# Mutations in a minibinder for ribosomal protein L22

The target is 50S ribosomal protein L22 from the unclassified Microgenomates group.

Target sequence: MTLIKARNKFVRMSPRKIRQLVDHVKALSPAMALSQLEFVPKAAALPLAKTIRQAIANASHNLKIDQKSLKFKEIFVDEGKAAKRADKSHGSRFDRGIIKKKNSHITVILESR

Starting binder sequence: MLEIIIHTIRVITLTALIKAVNDRMEWRRRHIGEYDEISEMLERMQHRLITMLFHHNAMLYELAQTNEFARRRYEAQAEPIRRIMRRIYG

Backbone model:
């Protein structure tokens, strides 16, 4: 059993929006998920699809695994505050003009059958 | 053959409905600004619509692997959605 990981950090979108789509794609094969996400008219579909595509590419390019044999092990979305980024610097100092723009980190873990 | 037409119509309809709900949610965000019970209802509605979309599109995708008519329908549906996605973030 081989695990393949890909991560898309600093996505300028709230985790809630991305997680809404994660629920729909977990049950699908990675290839099917990419195909289905093309038909979703939501902005969150793009970064999720990018992360999945990268994970498939990692498996096929680096490990020579057939992408049809891959399945999702785990997909999770973290909040950007774990990235120790500028939001604390700007928002903490004056409270005025606090930008409530959330960042997300998308992690896709695939497994080989 | 009738299955392909039915699934195609349903995918087109669901895509349009999802976009309409998304546009209403965006309108409310800009003009009302606060998250309320109607915002929750719209999100739940959209979640169910996406579930239905995935179901019908998966059926059509599987048919497209072996049926040329289904393949042409599947590919033709993707183009309008690409335009919508470009408009949303481009």
């Amino acid at each position: 059993m081989t695990l393949i990981k890909a991560r898309n950090k600093f996505v300028r979108m709230s985790p809630r929006k991305i997680r809404q789509l994660v629920d729909h794609v977990k049950a699908l094969s990675p290839a099917m998920a990419l195909s289905q996400l093309e038909f979703v008219p939501k902005a969150a579909a793009l970064p999720l699809a990018k992360t999945i595509r990268q994970a498939i590419a990692n498996a096929s390019h680096n490990l020579k695994i057939d992408q049809k044999s891959l399945k999702f092990k785990e997909i999770f979305v973290d909040e950007g505050k774990a990235a120790k980024r500028a939001d604390k610097s700007h928002g903490s100092r004056f409270d005025r003009g606090i930008i409530k723009k959330k960042n997300s980190h998308i992690t896709v873990i695939l497994e080989s059958r | 053959m009738l299955e392909i037409i039915i699934h195609t119509i349903r995918v087109i309809t669901l895509t349009a409905l999802i976009k309409a709900v998304n546009d209403r949610m965006e309108w409310r965000r800009r003009h009302i600004g606060e998250y309320d019970e109607i915002s929750e209802m719209l999100e739940r509605m959209q979640h169910r619509l996406i579930t239905m979309l995935f179901h019908h599109n998966a059926m059509l995708y599987e048919l497209a692997q072996t049926n040329e008519f289904a393949r042409r329908r599947y590919e033709a549906q993707a183009e309008p959605i690409r335009r919508i996605m470009r408009r949303i973030y481009g």

All structures, and all verdicts on whether a change strengthens, weakens or maintains binding, are computed rather than measured.

1. The binder mutations Q46N and I50Y, both in helix 2, are predicted to impair binding. In the starting design, Q46 hydrogen-bonds to target K42 and I50 rests against target H24. The mutant has no reliable pose in which to inspect their replacements. Tyrosine may be too bulky beside H24, but its effect cannot be separated from the shortening at position 46. The starting design remains the template.

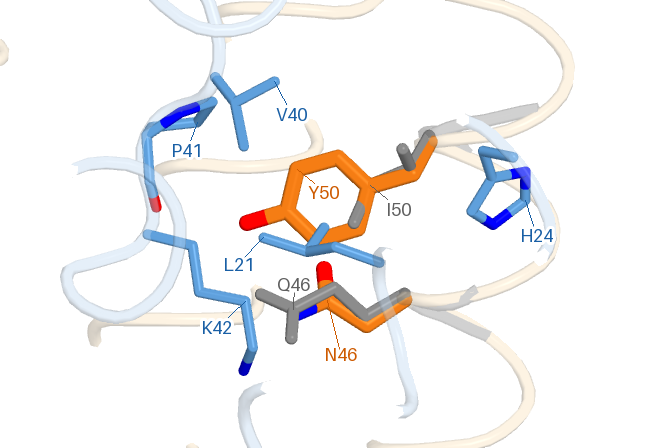
I50Y and Q46N near target H24, V40, P41 and K42, with old side chains in gray, new ones in orange and target residues in blue. Only one of the repeated predictions is pictured each time, with dashes for its possible hydrogen bonds; the text follows the consensus of the predictions, so the two can differ.

2. With S39D, M59Q and Y61F, predicted affinity increases. Binder positions 39 and 59 make no consistent target contact before or after. F61 lies against target M32 and S35 just as the tyrosine did, so the hydroxyl appears dispensable. Elsewhere, binder N22 gains a hydrogen bond to target K42, while binder R29 approaches the like charge of target K17. These contacts single out no cause. All three mutations enter the template.

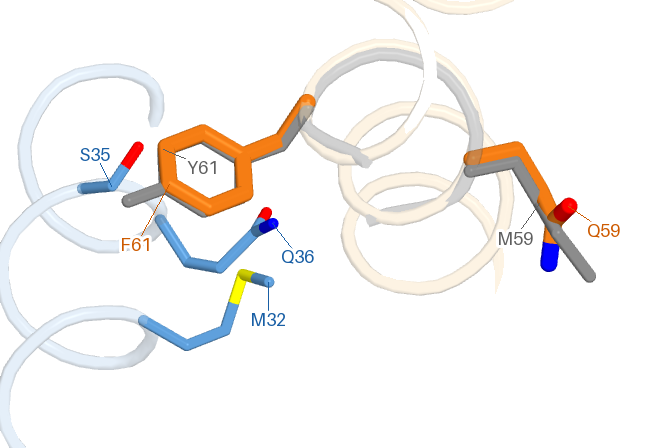
Y61F and M59Q, shown with target M32, S35 and Q36.

3. H47N with L63Y is predicted to stabilize the complex greatly. Binder H47 touches target H24 and shares a backbone hydrogen bond with it. Asparagine keeps the packing and hydrogen-bonds to both Q20 and H24 of the target. Binder Q46 also reaches target Q20, although binder T51 loses its bond to H24. Since position 63 stays out of the interface, a compact amide suited to this polar patch is the likelier cause. Both mutations are kept.

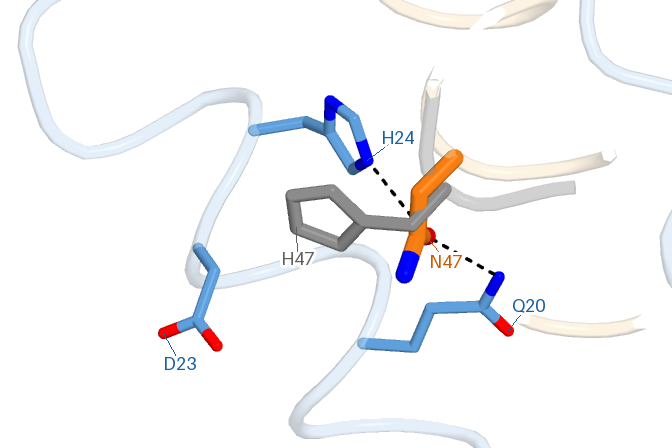
H47N beside target Q20, D23 and H24.

4. Predicted affinity decreases sharply with V11E and A78V. In the template, V11 of helix 1 and A78 of helix 3 both touch target F39. V78 still does, but E11 does not, and a carboxylate is a poor partner for a phenyl face. Binder N57 also leaves F39, and binder F61 and Y74 lose target S35. The new charge or the added bulk may unsettle the fit around the ring. Neither mutation is kept.

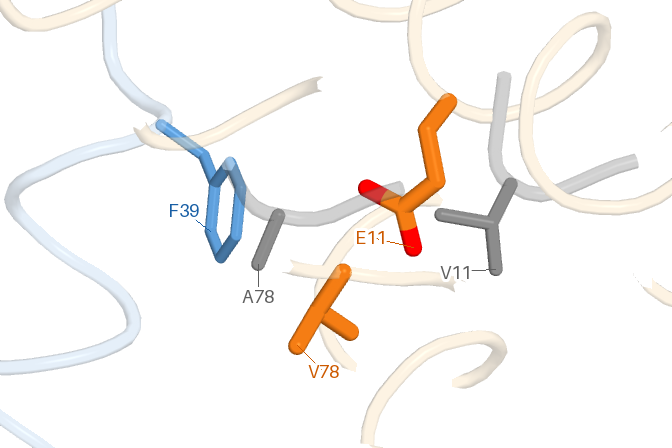
A78V and V11E around target F39, with the old binder laid onto the new pose.

5. F54D and Y89F together are predicted to impair binding severely. Binder F54 sits in the middle of helix 2, against target H24, V25, L28, Q36 and V40, while binder Y89 touches target A43 and L46. No dependable pose emerges for the mutant. Putting a short, charged group into a largely nonpolar hollow is probably more costly than removing the hydroxyl at position 89. The template stands.

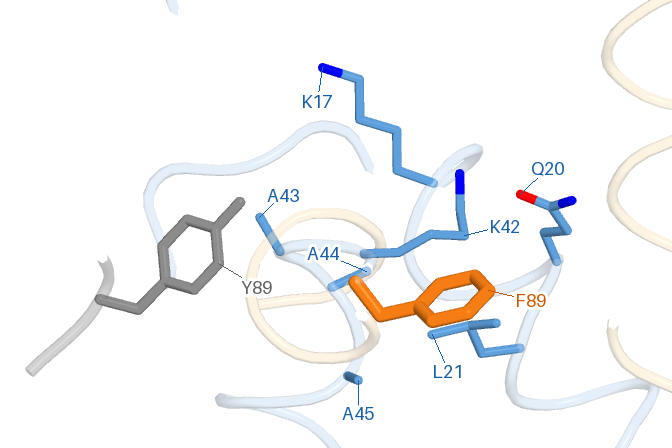
Y89F near target K17, Q20, L21 and A43, with the mutant laid onto the earlier design's pose.

6. The mutant carrying F54Q, F61W and R82Q is predicted to destabilize the complex strongly. It replaces the central ring with a polar amide, enlarges the residue facing target M32 and S35, and removes the charge that pairs with target E38. The model cannot place this binder with confidence. Any of the three could contribute, though the result again fits a need for nonpolar packing at position 54. All are discarded.

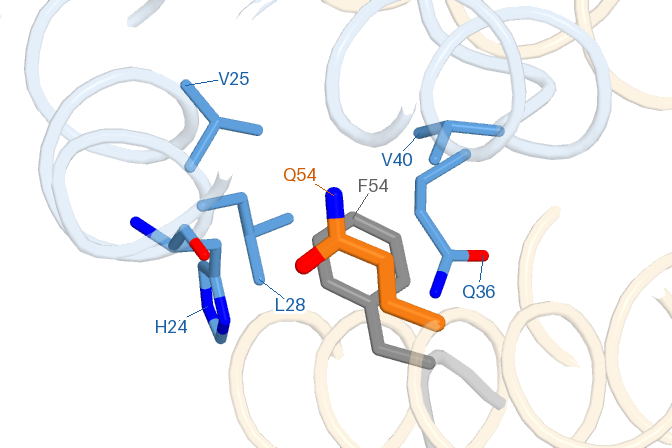
F54Q among target H24, V25, L28, Q36 and V40, with the mutant laid onto the earlier design's pose.

7. N47G with Q77S lowers predicted affinity. Glycine gives up the asparagine's packing and its bond to target Q20, leaving a backbone hydrogen bond to target H24. It also tends to weaken a helix. In helix 3, serine only grazes target F39, against which Q77 rests. Both truncations remove contact, so either may be responsible, and the template is unchanged.

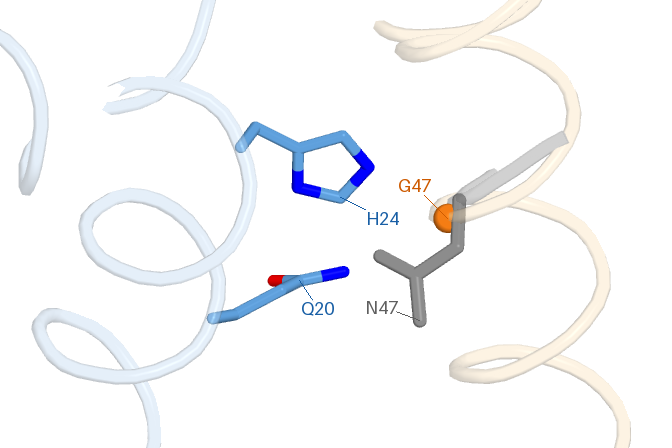
N47G opposite target Q20 and H24.

8. T15I and E26W, both in helix 1, are predicted to destabilize the complex. I15 touches target F39 and P41 but lacks the hydroxyl with which T15 bonds to the F39 backbone. W26 forfeits the glutamate's salt bridge to target K17 and finds no lasting partner. Binder V11 and N22 lose contacts as well. The added hydrophobic surface apparently fails to repay the lost polar interactions, and the pair is dropped.

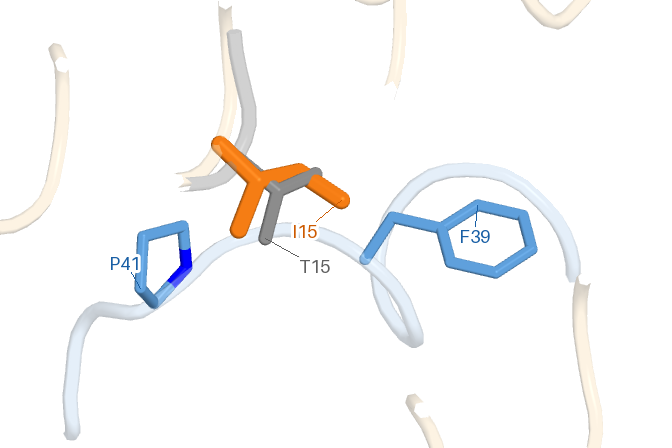
T15I next to target F39 and P41.

9. For I50N with F61N, predicted affinity decreases steeply. In the template, I50 covers target H24 and F61 covers target M32 and S35. The mutant's pose is too uncertain to read. Asparagine offers less nonpolar surface and is costly to bury without hydrogen-bond partners, so at least one of these helix 2 sites probably needs a hydrophobic residue. Neither change is carried forward.

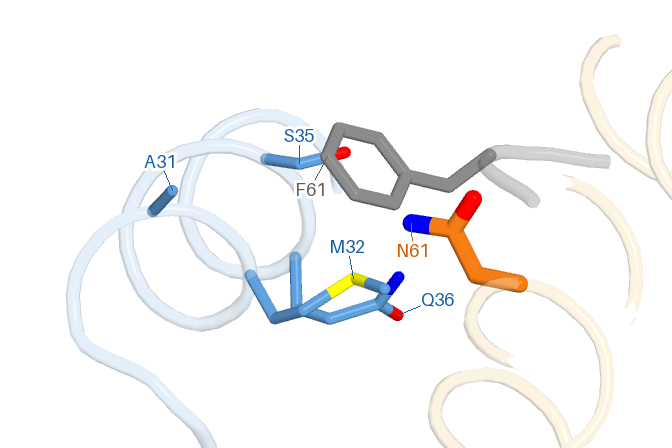
F61N with target A31, M32, S35 and Q36.

10. I12T and Q46K are predicted to improve binding greatly. Position 12 has no regular target contact in either form, and K46 abandons the glutamine's hydrogen bonds to target Q20 and K42. The pose shifts: binder V11 leaves target F39, and binder T15 and I18 leave target P41. In helix 2, E43 gains a hydrogen bond to target Q20, and T51 both bonds to and rests on target H24. The benefit may come from this reseating, since neither new side chain explains it directly. This mutant becomes the template.

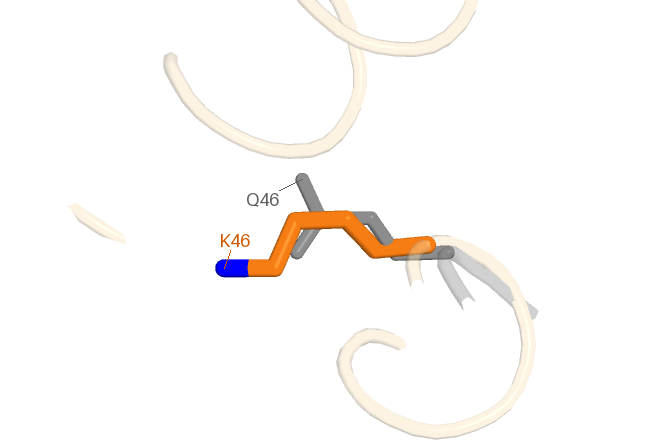
Q46K, with the old binder laid onto the new pose and no target residue close enough to be drawn.

11. N47E with Y74Q leaves predicted affinity essentially unchanged. In the shifted pose N47 simply touches target H24, whereas glutamate hydrogen-bonds to it and also reaches target Q20. Q74 loses the tyrosine's contact with target F39, but binder F61 now meets that ring. Gains and losses may cancel, and position 47 seems to accept more than one polar side chain. The template is retained.

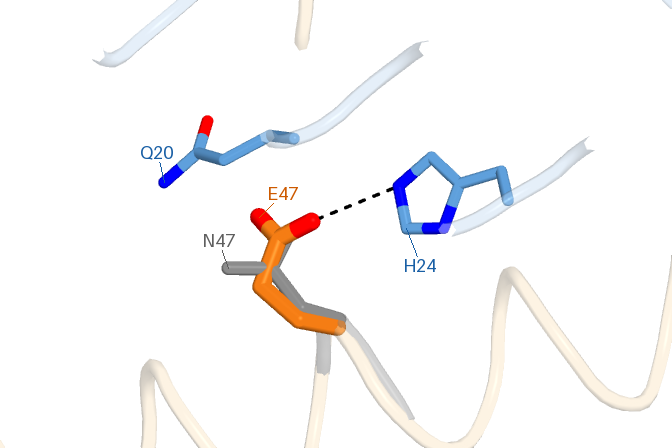
N47E facing target Q20 and H24.

12. The combination of T51M, E62A and A78V is predicted to preserve binding at about the same level. Methionine loses the threonine's hydrogen bond and only brushes target D23 and H24. A62 leaves target M32, but binder F61 picks up that contact, and binder Y89 packs against H24. V78 stays on target F39. Its tolerance here points toward V11E as the problem in mutant 4, although the templates differ. Nothing is adopted.

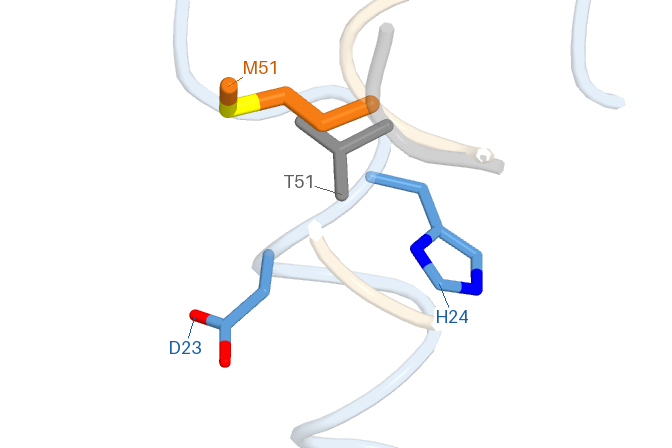
T51M near target D23 and H24.

13. With I50V, F61L and R82K, predicted affinity holds roughly steady. V50 still touches target H24, L61 meets target M32 where F61 meets target S35, and K82 rests on target F39 as the arginine does. Each mutation conserves chemical character. Set against mutant 9, this suggests that hydrophobicity matters more than exact shape at positions 50 and 61. The template stays.

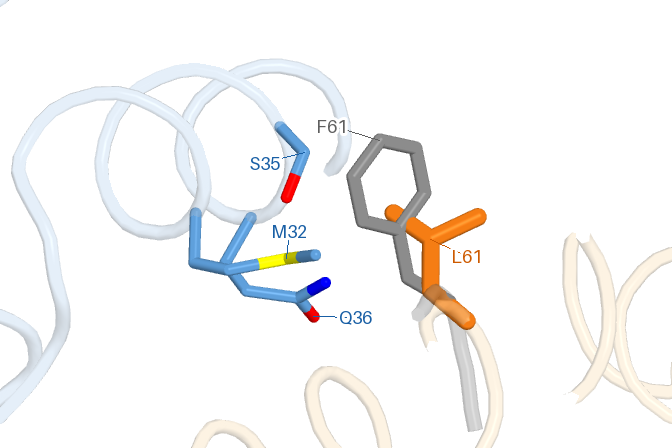
F61L alongside target M32, S35 and Q36.

14. E43L with I81V has little net effect on the predicted stability of the complex. Leucine loses the glutamate's salt bridge to target R16 and hydrogen bond to target Q20, while V81 remains on target F39. Around target H24, binder T51 disengages, N47 trades packing for a hydrogen bond, and Y89 adds packing. The salt bridge seems dispensable, perhaps because water competes for both charges. The pair is not kept.

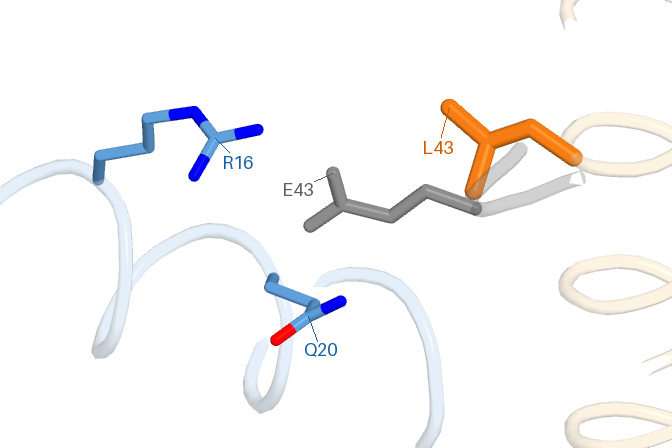
E43L opposite target R16 and Q20.

15. Y35F, F54W and I81T are predicted to destabilize the complex markedly. Tryptophan keeps the phenylalanine's partners and adds target L21 and L28, yet binder N47 and T51 lose their packing on target H24, and binder E43 loses its bond to target Q20. The larger ring may wedge helix 2 away. However, T81 also brings a hydroxyl to target F39, and the binder's loop residue 35 loses a marginal contact with target R16, so the cause is uncertain. All three are set aside.

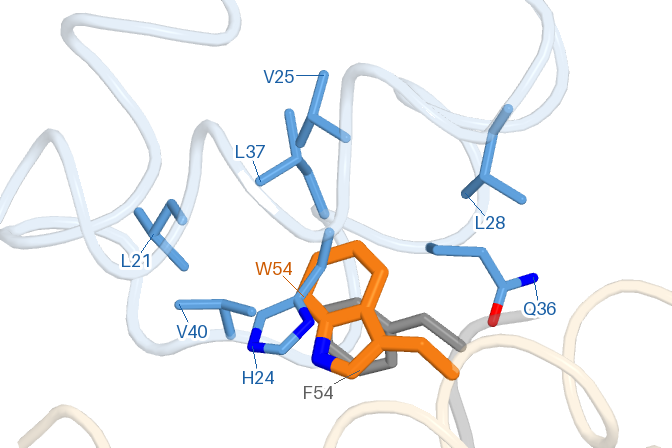
F54W surrounded by target L21, H24, V25, L28, Q36 and V40.

16. A large decrease in predicted affinity accompanies I81A and R82F. Both of these helix 3 positions touch target F39 in the template, and the mutant yields no trustworthy pose. Alanine may be too small to cover the ring, and phenylalanine may fit poorly where a flexible, charged chain lay. The accepted valine and lysine of earlier mutants fit either reading. The template is unaltered.

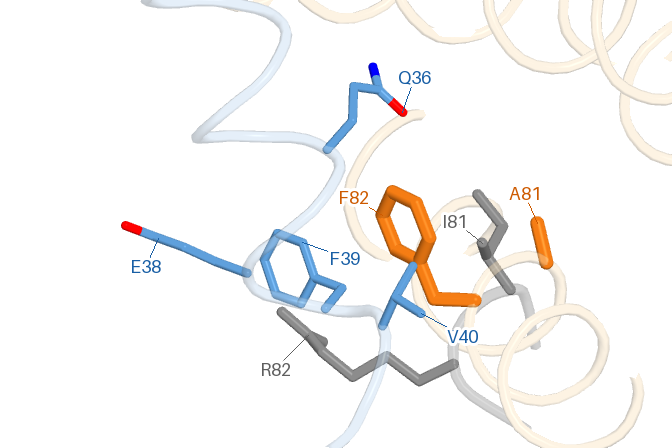
R82F and I81A near target Q36, E38, F39 and V40.

17. Q59V with Y89I is predicted to leave binding much as it is. Position 59 only skims target M32 in either form. Isoleucine keeps the tyrosine's contacts with target V40 and P41 but loses target L21 and the hydrogen bond to target H24. Binder N47 replaces E43 as the hydrogen-bond partner of target Q20. Nonpolar cover of V40 and P41 appears sufficient at position 89. Neither mutation is adopted.

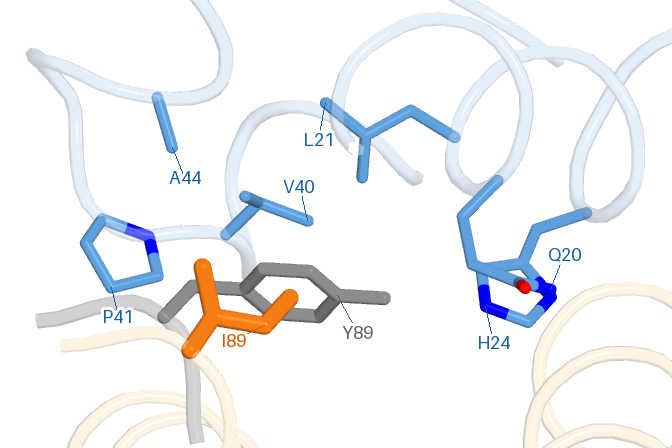
Y89I with target L21, H24, V40 and P41.

The best design is mutant 10, which carries I12T, S39D, Q46K, H47N, M59Q, Y61F and L63Y. Its interface is modelled with confidence, and its predicted affinity is far higher than that of the starting design.

Final binder sequence: MLEIIIHTIRVTTLTALIKAVNDRMEWRRRHIGEYDEIDEMLERMKNRLITMLFHHNAQLFEYAQTNEFARRRYEAQAEPIRRIMRRIYG

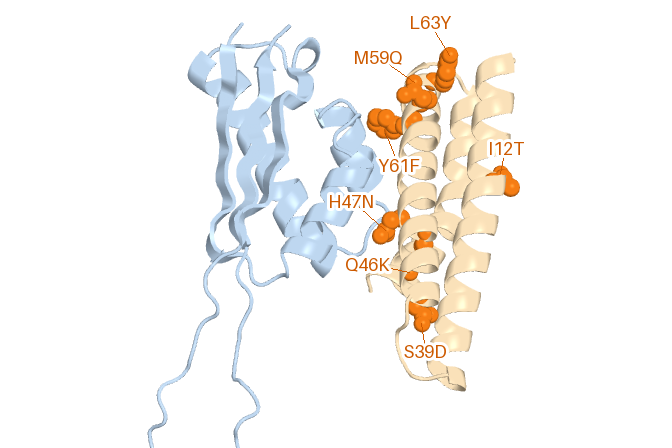
The whole final complex, with the target in pale blue, the binder in pale orange and side chains that differ from the start as orange spheres.

The predictions favor a binder that presents two helices to this target. On helix 2, they favor phenylalanine at position 54, against target H24, V25, Q36 and V40. Every mutant with a charged, polar or larger residue there fares far worse, though each carries other mutations too. Flanking it, the preferred residues are isoleucine or valine at 50 and phenylalanine or leucine at 61. Binder N57 hydrogen-bonds to target Q36 and A58 fits against target L28 and M32, but neither is varied. Position 47 suits asparagine or glutamate facing target Q20 and H24, and lysine at 46 accompanies the better pose without itself holding the target.

On helix 3, the predictions favor enclosing target F39 with binder residues 74, 78, 81, 82 and 85, using a branched hydrophobe at 81 and arginine or lysine at 82. Tyrosine or isoleucine at 89 covers target V40 and P41. The polar bonds from binder positions 43, 51 and 89 appear more negotiable than this packing. The changes to avoid, as far as combined mutations can show, are replacing F54, putting asparagine at both 50 and 61, stripping the side chain from 47, and thinning the nonpolar cover that position 81 gives to target F39.